A stretch of β-strand with exposed backbone poses a mixed chemical problem: a binder has to satisfy its hydrogen-bonding groups while accommodating the greasy and charged side chains around them. The site studied here, on a GIY-YIG nuclease family protein from Calditrichota (possibly a single domain of it), was such a strand with neighbouring helices and a loop. The binder was a 125-residue nanobody. Every structure and verdict on binding came from prediction, and nothing was measured.

Target: MEACYLYILYSPSLDRYYVGTSHKPHLRLKYHNSSPRGYTRGGRPWKLVYVKEFASRAVAQKWERWLKQQKNRHLIERMLRGEFNWGE

Starting nanobody: QVQLVESGGGLVQAGGSLRLACIASGRTFDLQSMAWFRQAPGKEREFVAAITRFRGRTYYGESVKGRFTISRDNAKNTVYLQMNRLKPEDTAVYFCAASSVSTDLVSDEDWYDFWGQGTQVTVSS

Backbone model:
């Protein structure tokens, strides 16, 4: 069982966040900034601003889904400040 | 961009103390953590200590816990490493590093975007 990361990107030009999961968030950042296709193409360059490690992909994706469903920018900003408790 | 400049390295007898400083300049307002790493000749770079922007949480490598203290002066954009009870095995080039990523994974050098040139610390027996 391999660790998986929830990561958050920020686009200064769009003033928007993107939430994803990956075993290799550094590679995903490169993809978001260089791929000819993808949801994040319009807001380049994207910056990696947050990483949280979870024990598995399943756990990370569950939290990713939950976080996306909140549709709450202020929640993301509290997470970036270390003011969010993952309840572990 | 961020520029990091270390100072305070030198030669010291075993049992002695040194204080390293790392001054950050440039776009420092986005920095989320700063850290010290070290590399002895022929060895891999090793985590020494880190301090986070929010709450000022500190983290230490096992080999330095209890002897080294990391601290931050936000007014000067400076991070310090107080090194007490130095041993010959502490001899290394000490690097300051900084990250714009908010994370608890502070001991993993992969998360640090900016690095200083390093300062030599030599501990004689």
């Amino acid at each position: 069982m391999e660790a998986c990361y929830l990561y958050i990107l920020y686009s200064p030009s769009l003033d928007r966040y993107y939430v994803g999961t990956s075993h290799k968030p550094h590679l995903r950042l490169k993809y978001h900034n260089s791929s000819p296709r993808g949801y994040t193409r319009g807001g380049r360059p994207w910056k990696l601003v947050y990483v949280k490690e979870f024990a598995s992909r399943a756990v990370a994706q569950k939290w990713e889904r939950w976080l996306k469903q909140q549709k709450n920018r202020h929640l993301i900003e509290r997470m970036l400040r270390g003011e969010f408790n993952w309840g572990e | 961009q961020v520029q990091l400049v270390e100072s305070g390295g030198g030669l010291v007898q075993a049992g002695g103390s040194l204080r390293l400083a790392c001054i950050a300049s440039g776009r420092t307002f986005d920095l989320q953590s700063m850290a010290w790493f070290r590399q002895a000749p022929g060895k891999e770079r090793e985590f020494v200590a880190a301090i986070t922007r929010f709450r000022g949480r500190t983290y230490y490598g096992e080999s330095v816990k209890g002897r080294f203290t990391i601290s931050r002066d936000n007014a000067k954009n400076t991070v310090y490493l107080q090194m007490n009870r130095l041993k010959p095995e502490d001899t290394a080039v000490y690097f300051c590093a900084a990250s714009s990523v908010s994370t608890d994974l502070v001991s993993d050098e992969d998360w640090y975007d900016f690095w200083g040139q390093g300062t030599q610390v030599t501990v004689s027996s």

Numbering runs sequentially along each chain and follows no antibody scheme. In the starting model, CDR3 lay along target residues L48 to V51, while D30 in CDR1 paired with target K47 and F54 in CDR2 rested on target R81. All replacements were in the nanobody. Each mutant was made from and compared with the template, the best design up to that point.

## Mutant 1: positions 103 and 110

T103→M + D110→E, both in CDR3, was predicted to bind far more weakly than the starting design. T103 had packed against target V51 and hydrogen-bonded to its backbone, and D110 had a backbone hydrogen bond to target H26. The mutant could not be placed reliably on the target. Losing the threonine hydroxyl was a plausible cause, although this pair could not separate the two replacements.

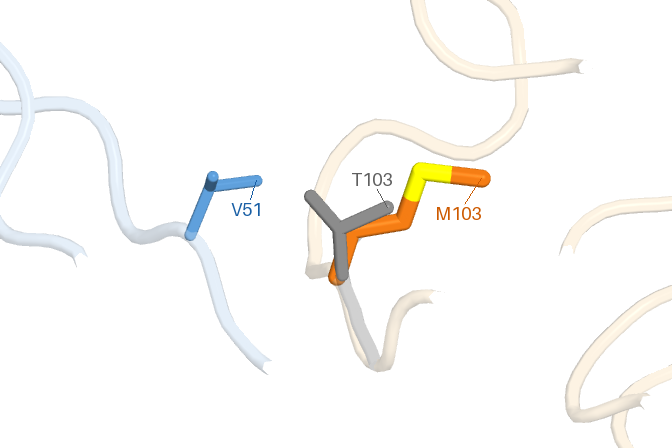
T103→M beside target V51, with the old side chain in gray, the new one in orange and target residues in blue. Dashes in these pictures mark polar contacts in a single prediction; the description keeps to bonds found in a majority of the models.

## Mutant 2: positions 54 and 110

F54→L + D110→S scored below the template. Leucine still lay against target R81, as phenylalanine had, and serine kept the backbone hydrogen bond to target H26. An aromatic ring and a negative charge were gone, but the contacts did not show whether either explained the decline.

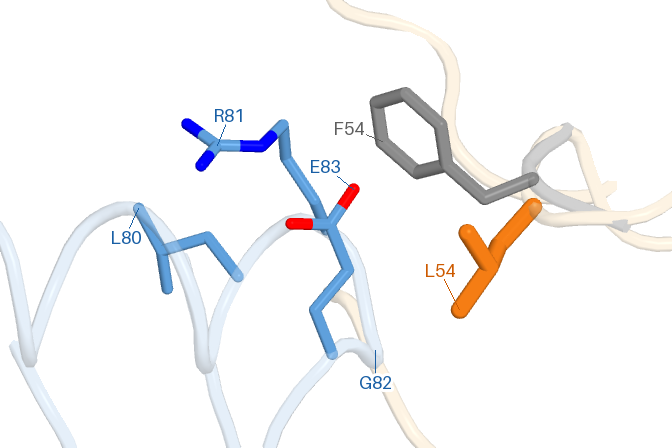
F54→L with target L80, R81, G82 and E83.

## Mutant 3: positions 103 and 105

T103→M + L105→F was predicted to impair binding severely. In the template, L105 of CDR3 sat against target Y5 and E53, near the contact between T103 and target V51. With both side chains enlarged, the model gave no trustworthy complex. Methionine at 103 was shared with mutant 1, which made it the main suspect without clearing the phenylalanine.

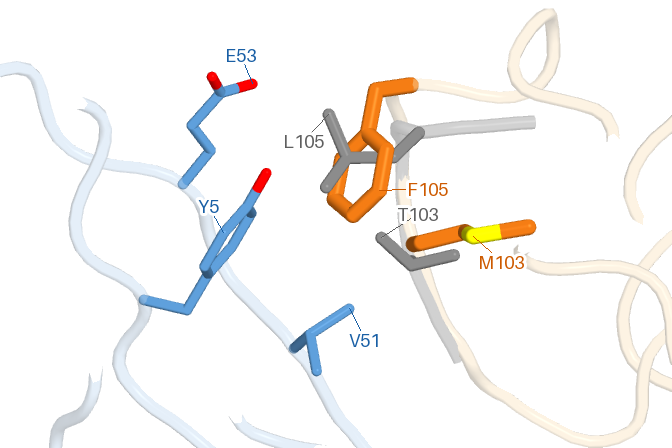
L105→F and T103→M with target Y5, V51 and E53.

## Mutant 4: position 100

S100→A scored about level with the template. This CDR3 serine only grazed target L48 and V49, and alanine did the same, so the hydroxyl appeared to contribute little. Elsewhere, F54 picked up a contact with target E83, to no evident benefit.

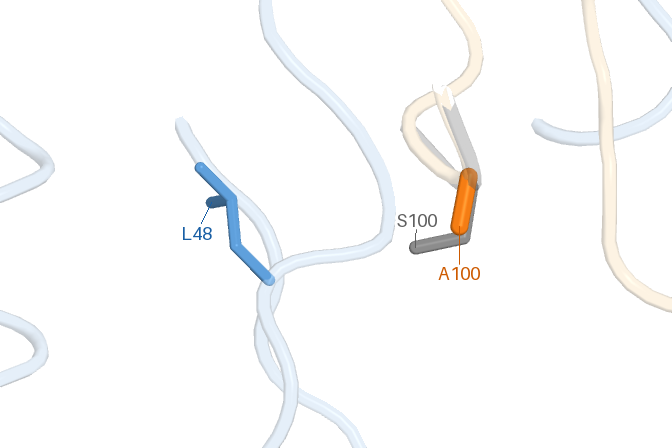
S100→A next to target L48.

## Mutant 5: position 110

D110→E, on its own, was predicted to bind more tightly and became the template. Glutamate kept the backbone hydrogen bond to target H26 and also packed against that histidine, probably because the extra methylene gave it more reach with the same charge. The result pointed further to T103→M as the liability in mutant 1.

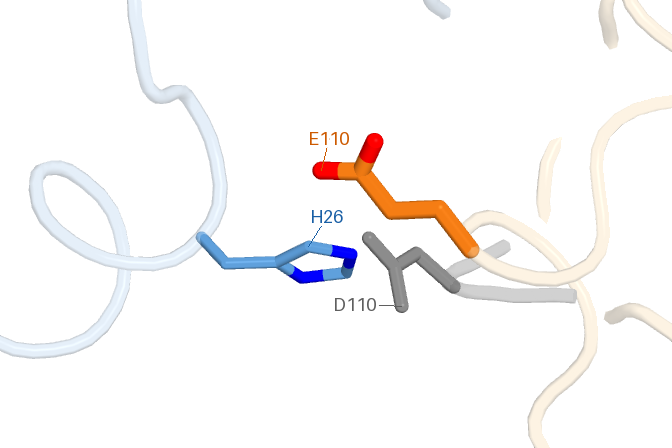
D110→E next to target H26.

## Mutant 6: positions 33, 101 and 102

S33→A + V101→I + S102→Q was predicted to improve binding, and all three replacements were carried forward. Position 33, in CDR1, had no consistent target contact before or after. In CDR3, isoleucine kept valine's packing on target L48, Y50 and V51 and added V49.

Glutamine preserved the main-chain hydrogen bonds with target V49 and V51. It gave up serine's hydrogen bond to the target L80 backbone, but lay against Y50 and G82 as well as L80. Nanobody F54 also gained contact with target G82 and E83. Broader packing was a likely source of the gain, though no single replacement could be credited.

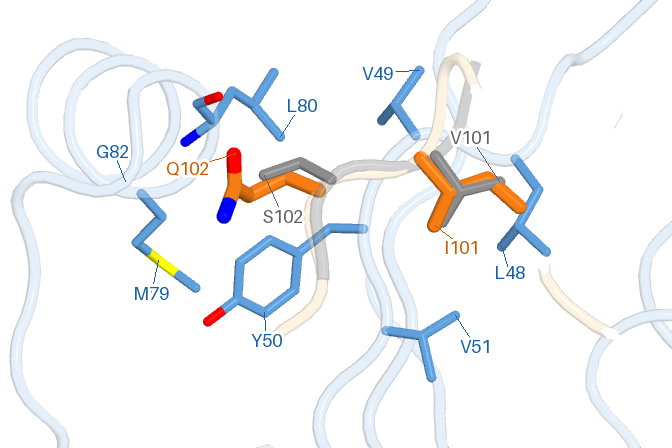
S102→Q and V101→I with target L48 to V51, M79, L80 and G82.

## Mutant 7: position 100

S100→D left predicted binding essentially unchanged, and serine was retained. Where serine had only skimmed the strand, aspartate packed against target K47 and formed a salt bridge with it. That lysine already had a partner in nanobody D30, and a further ion pair may have done little more than repay the cost of desolvating the carboxylate.

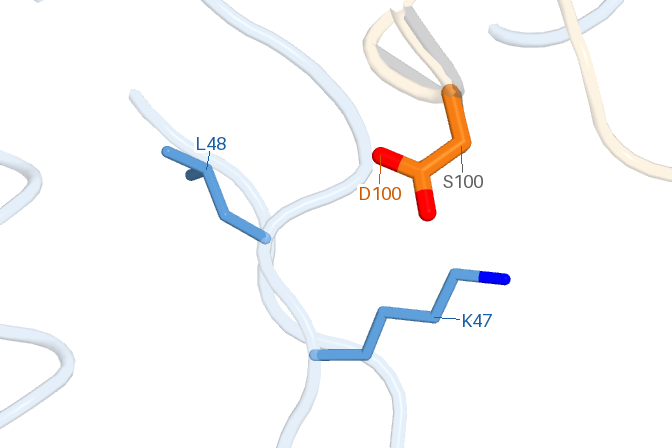
S100→D with target K47 and L48.

## Mutant 8: position 102

Q102→N scored far below the template. Asparagine kept the main-chain pairing with target V49 and V51 and the packing on Y50 and L80. It lost contact with target G82 and gained a hydrogen bond to the L80 backbone. Glutamine's longer reach may have mattered, but the still shorter serine had been workable in earlier templates, so length alone did not explain so large a drop.

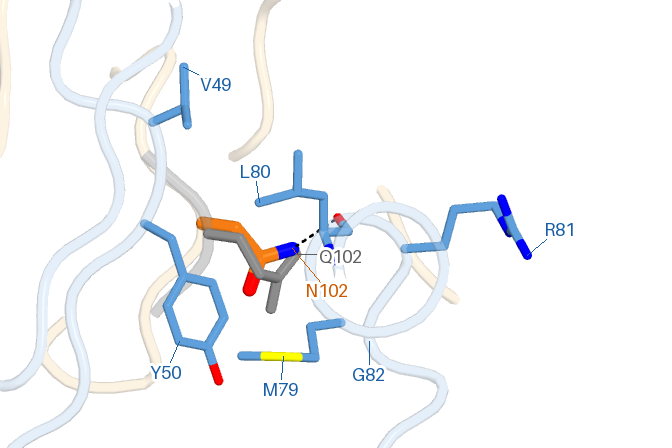
Q102→N with target V49, Y50 and M79 to G82.

## Mutant 9: positions 100, 103 and 105

S100→A + T103→I + L105→I was predicted to bind much more weakly, and no dependable pose emerged. Alanine at 100 had been harmless in mutant 4, which directed suspicion to the other two. Isoleucine is β-branched like threonine but has no hydroxyl to offer the target V51 backbone. At 105, it also reshaped the side chain that had rested on target Y5 and E53.

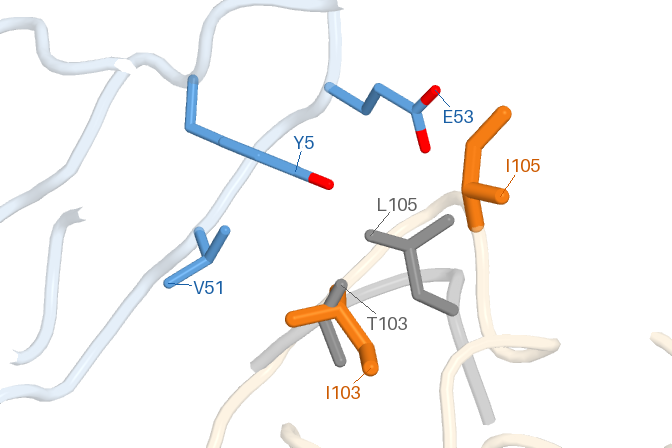
L105→I and T103→I with target Y5, V51 and E53.

## Mutant 10: positions 30, 104 and 111

D30→E + D104→N + W111→Y was predicted to impair binding greatly. Glutamate maintained the salt bridge to target K47. In CDR3, D104 had paired with target K52, whereas neutral asparagine found no lasting partner. W111 had covered target Y5, P25, H26 and V51; the smaller tyrosine kept H26 and V51 and touched L48, but left Y5 and P25. The lost ion pair, the reduced aromatic surface or both could have been responsible.

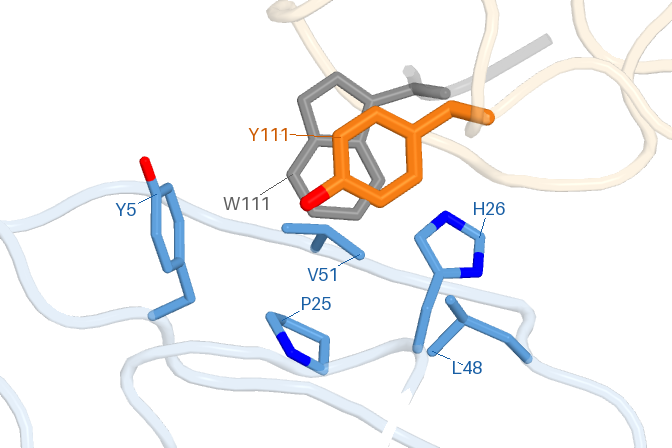
W111→Y with target Y5, P25, H26, L48 and V51.

## Mutant 11: position 54

F54→A scored much the same as the template and was not adopted. The phenyl ring had lain on target G82 and E83, while alanine only brushed R81 and G82. This CDR2 contact therefore seemed dispensable, which hinted that D110→S had been the costlier change in mutant 2, albeit on an earlier template.

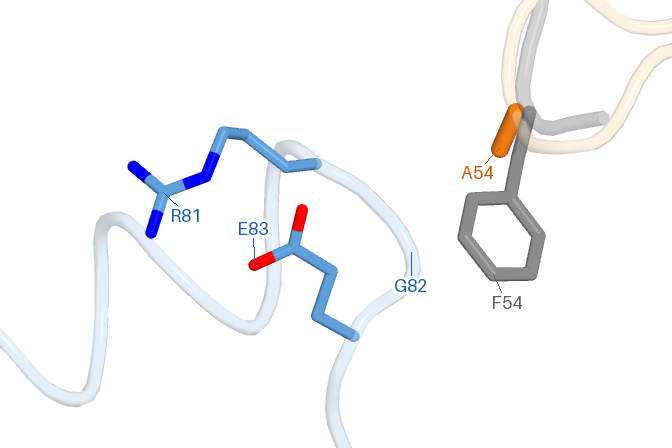
F54→A with target R81, G82 and E83.

## Mutant 12: position 100

With S100→R, the nanobody was predicted to bind more weakly. Serine's faint contact with target L48 and V49 dwindled to V49 alone. Since alanine and aspartate had been tolerated, arginine's bulk or its positive charge near target K47 may have been unfavourable, although the contacts showed no direct repulsion.

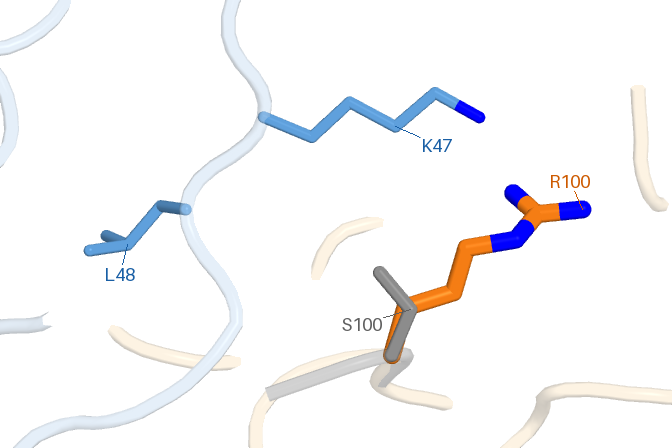
S100→R with target K47 and L48.

## Mutant 13: positions 30, 104 and 111

D30→N + D104→F + W111→F scored far below the template and had no credible docked arrangement. The replacements removed the carboxylates that had paired with target K47 and K52 and shrank the ring that had spanned target Y5, P25, H26 and V51. As in mutant 10, D104 and W111 changed together, so their contributions remained unresolved.

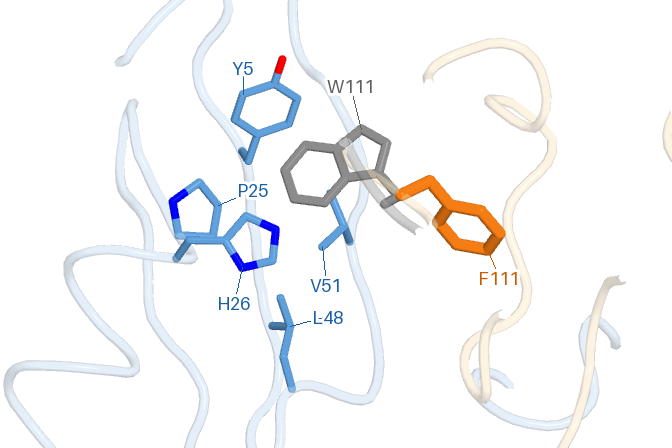
W111→F, with the mutant laid onto the template's pose, among target Y5, P25, H26, L48 and V51.

## Mutant 14: position 54

F54→H made no appreciable difference to predicted binding, and phenylalanine stayed. Histidine remained against target G82 and hydrogen-bonded to its backbone, but no longer packed on E83. Nanobody R27 also came close to the like-charged target K47. These effects may have cancelled, or, as alanine had suggested, the position may have mattered little.

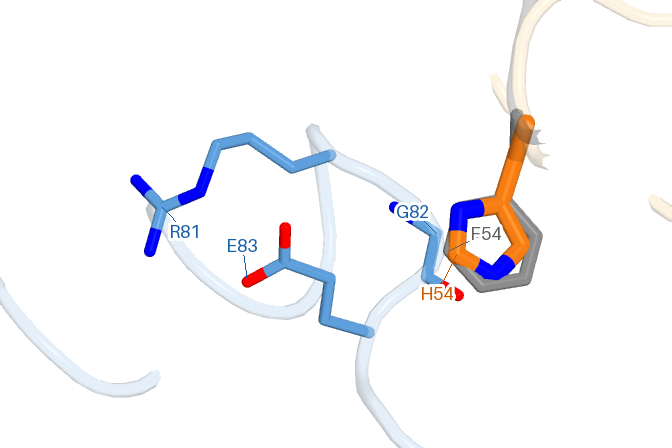
F54→H with target R81, G82 and E83.

## Mutant 15: positions 32 and 108

Q32→K + D108→R scored above the template and replaced it. In CDR1, Q32 had scarcely reached target L80, whereas lysine hydrogen-bonded to its backbone. In CDR3, D108 had no stable target contact, but arginine formed a hydrogen bond with target Y5 and a salt bridge with E53. Long, positively charged donors apparently suited these peripheral acceptors, though neither was tested alone. The gain came despite E110 losing its packing on target H26.

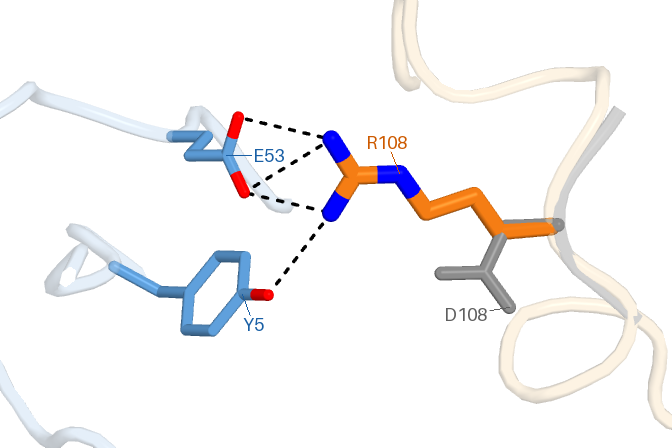
D108→R with target Y5 and E53.

## Mutant 16: positions 30 and 102

D30→W + Q102→D was predicted to impair binding drastically, leaving the complex too uncertain to interpret. Tryptophan could not reproduce the salt bridge to target K47. Aspartate shortened the side chain that had lain against target Y50, L80 and G82, and put a negative charge where backbone carbonyls might repel it. Either change could have contributed.

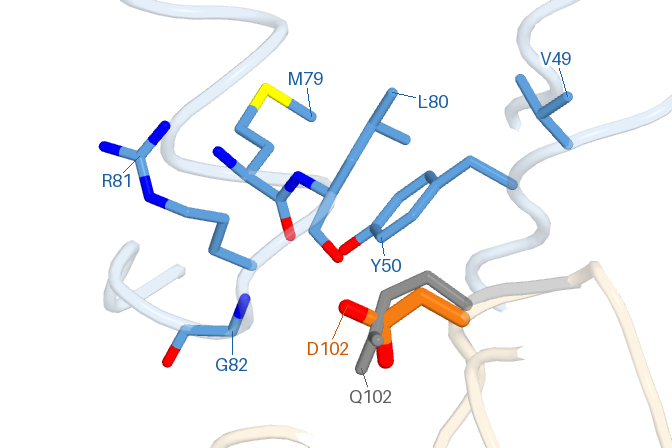
Q102→D with target V49, Y50 and M79 to G82.

## Mutant 17: positions 100, 101 and 110

S100→N + I101→L + E110→Q was predicted to bind more weakly than the template. Asparagine only grazed target V49, leucine met the same residues from L48 to V51 as isoleucine, and glutamine kept the backbone hydrogen bond to target H26. Nanobody W111, however, lost contact with target L48. Altered branching at 101 or the missing charge at 110 might have mattered, but these modest contact changes did not settle the cause.

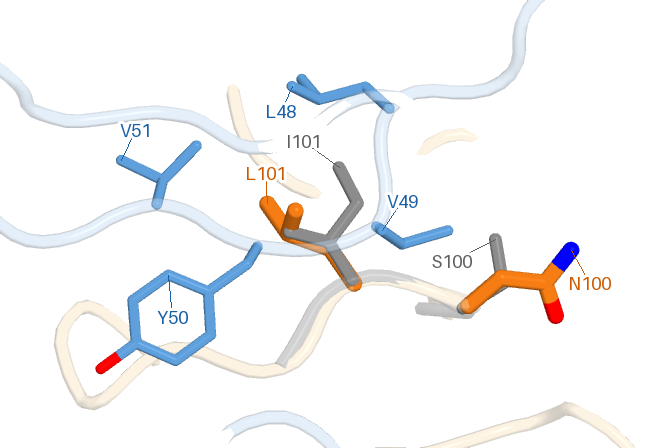
I101→L and S100→N with target L48, V49, Y50 and V51.

## The resulting design

Mutant 15 was the best design overall. It carried Q32→K + S33→A + V101→I + S102→Q + D108→R + D110→E, scored far above the starting nanobody and had a confidently predicted interface.

Final nanobody: QVQLVESGGGLVQAGGSLRLACIASGRTFDLKAMAWFRQAPGKEREFVAAITRFRGRTYYGESVKGRFTISRDNAKNTVYLQMNRLKPEDTAVYFCAASSIQTDLVSREEWYDFWGQGTQVTVSS

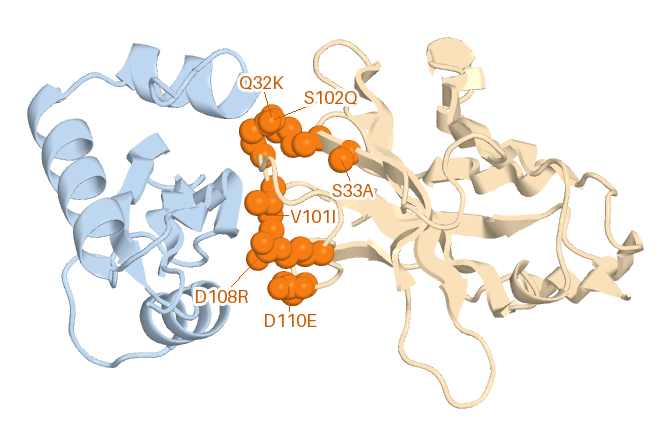
The final complex, with the target in pale blue, the nanobody in pale orange and side chains that differ from the start as orange spheres.

## What the target wants

The predictions favoured a CDR3 that paired with the target backbone at V49 and V51. Around that pairing, they favoured a β-branched hydrophobe at 101, glutamine at 102 reaching target Y50, L80 and G82, and threonine at 103 hydrogen-bonding to V51. L105 and the broad ring of W111 covered the adjoining surface near target Y5.

At the rim, the best model set acidic D30 and D104 against target K47 and K52, basic R108 against E53, and K32 at the L80 backbone. Glutamate was preferred to aspartate at 110, beside target H26. Of all these preferences, only glutamate at 110 and glutamine over asparagine at 102 rested on single replacements.

The predictions argued against asparagine at 102 and arginine at 100. Combinations that put aspartate at 102, removed the hydroxyl at 103, neutralised 110, or removed the charge at 104 while shrinking W111 also scored lower. Position 54 tolerated alanine or histidine, and position 100 alanine or aspartate, but a new hydrogen bond or salt bridge at these sites brought no predicted gain in binding.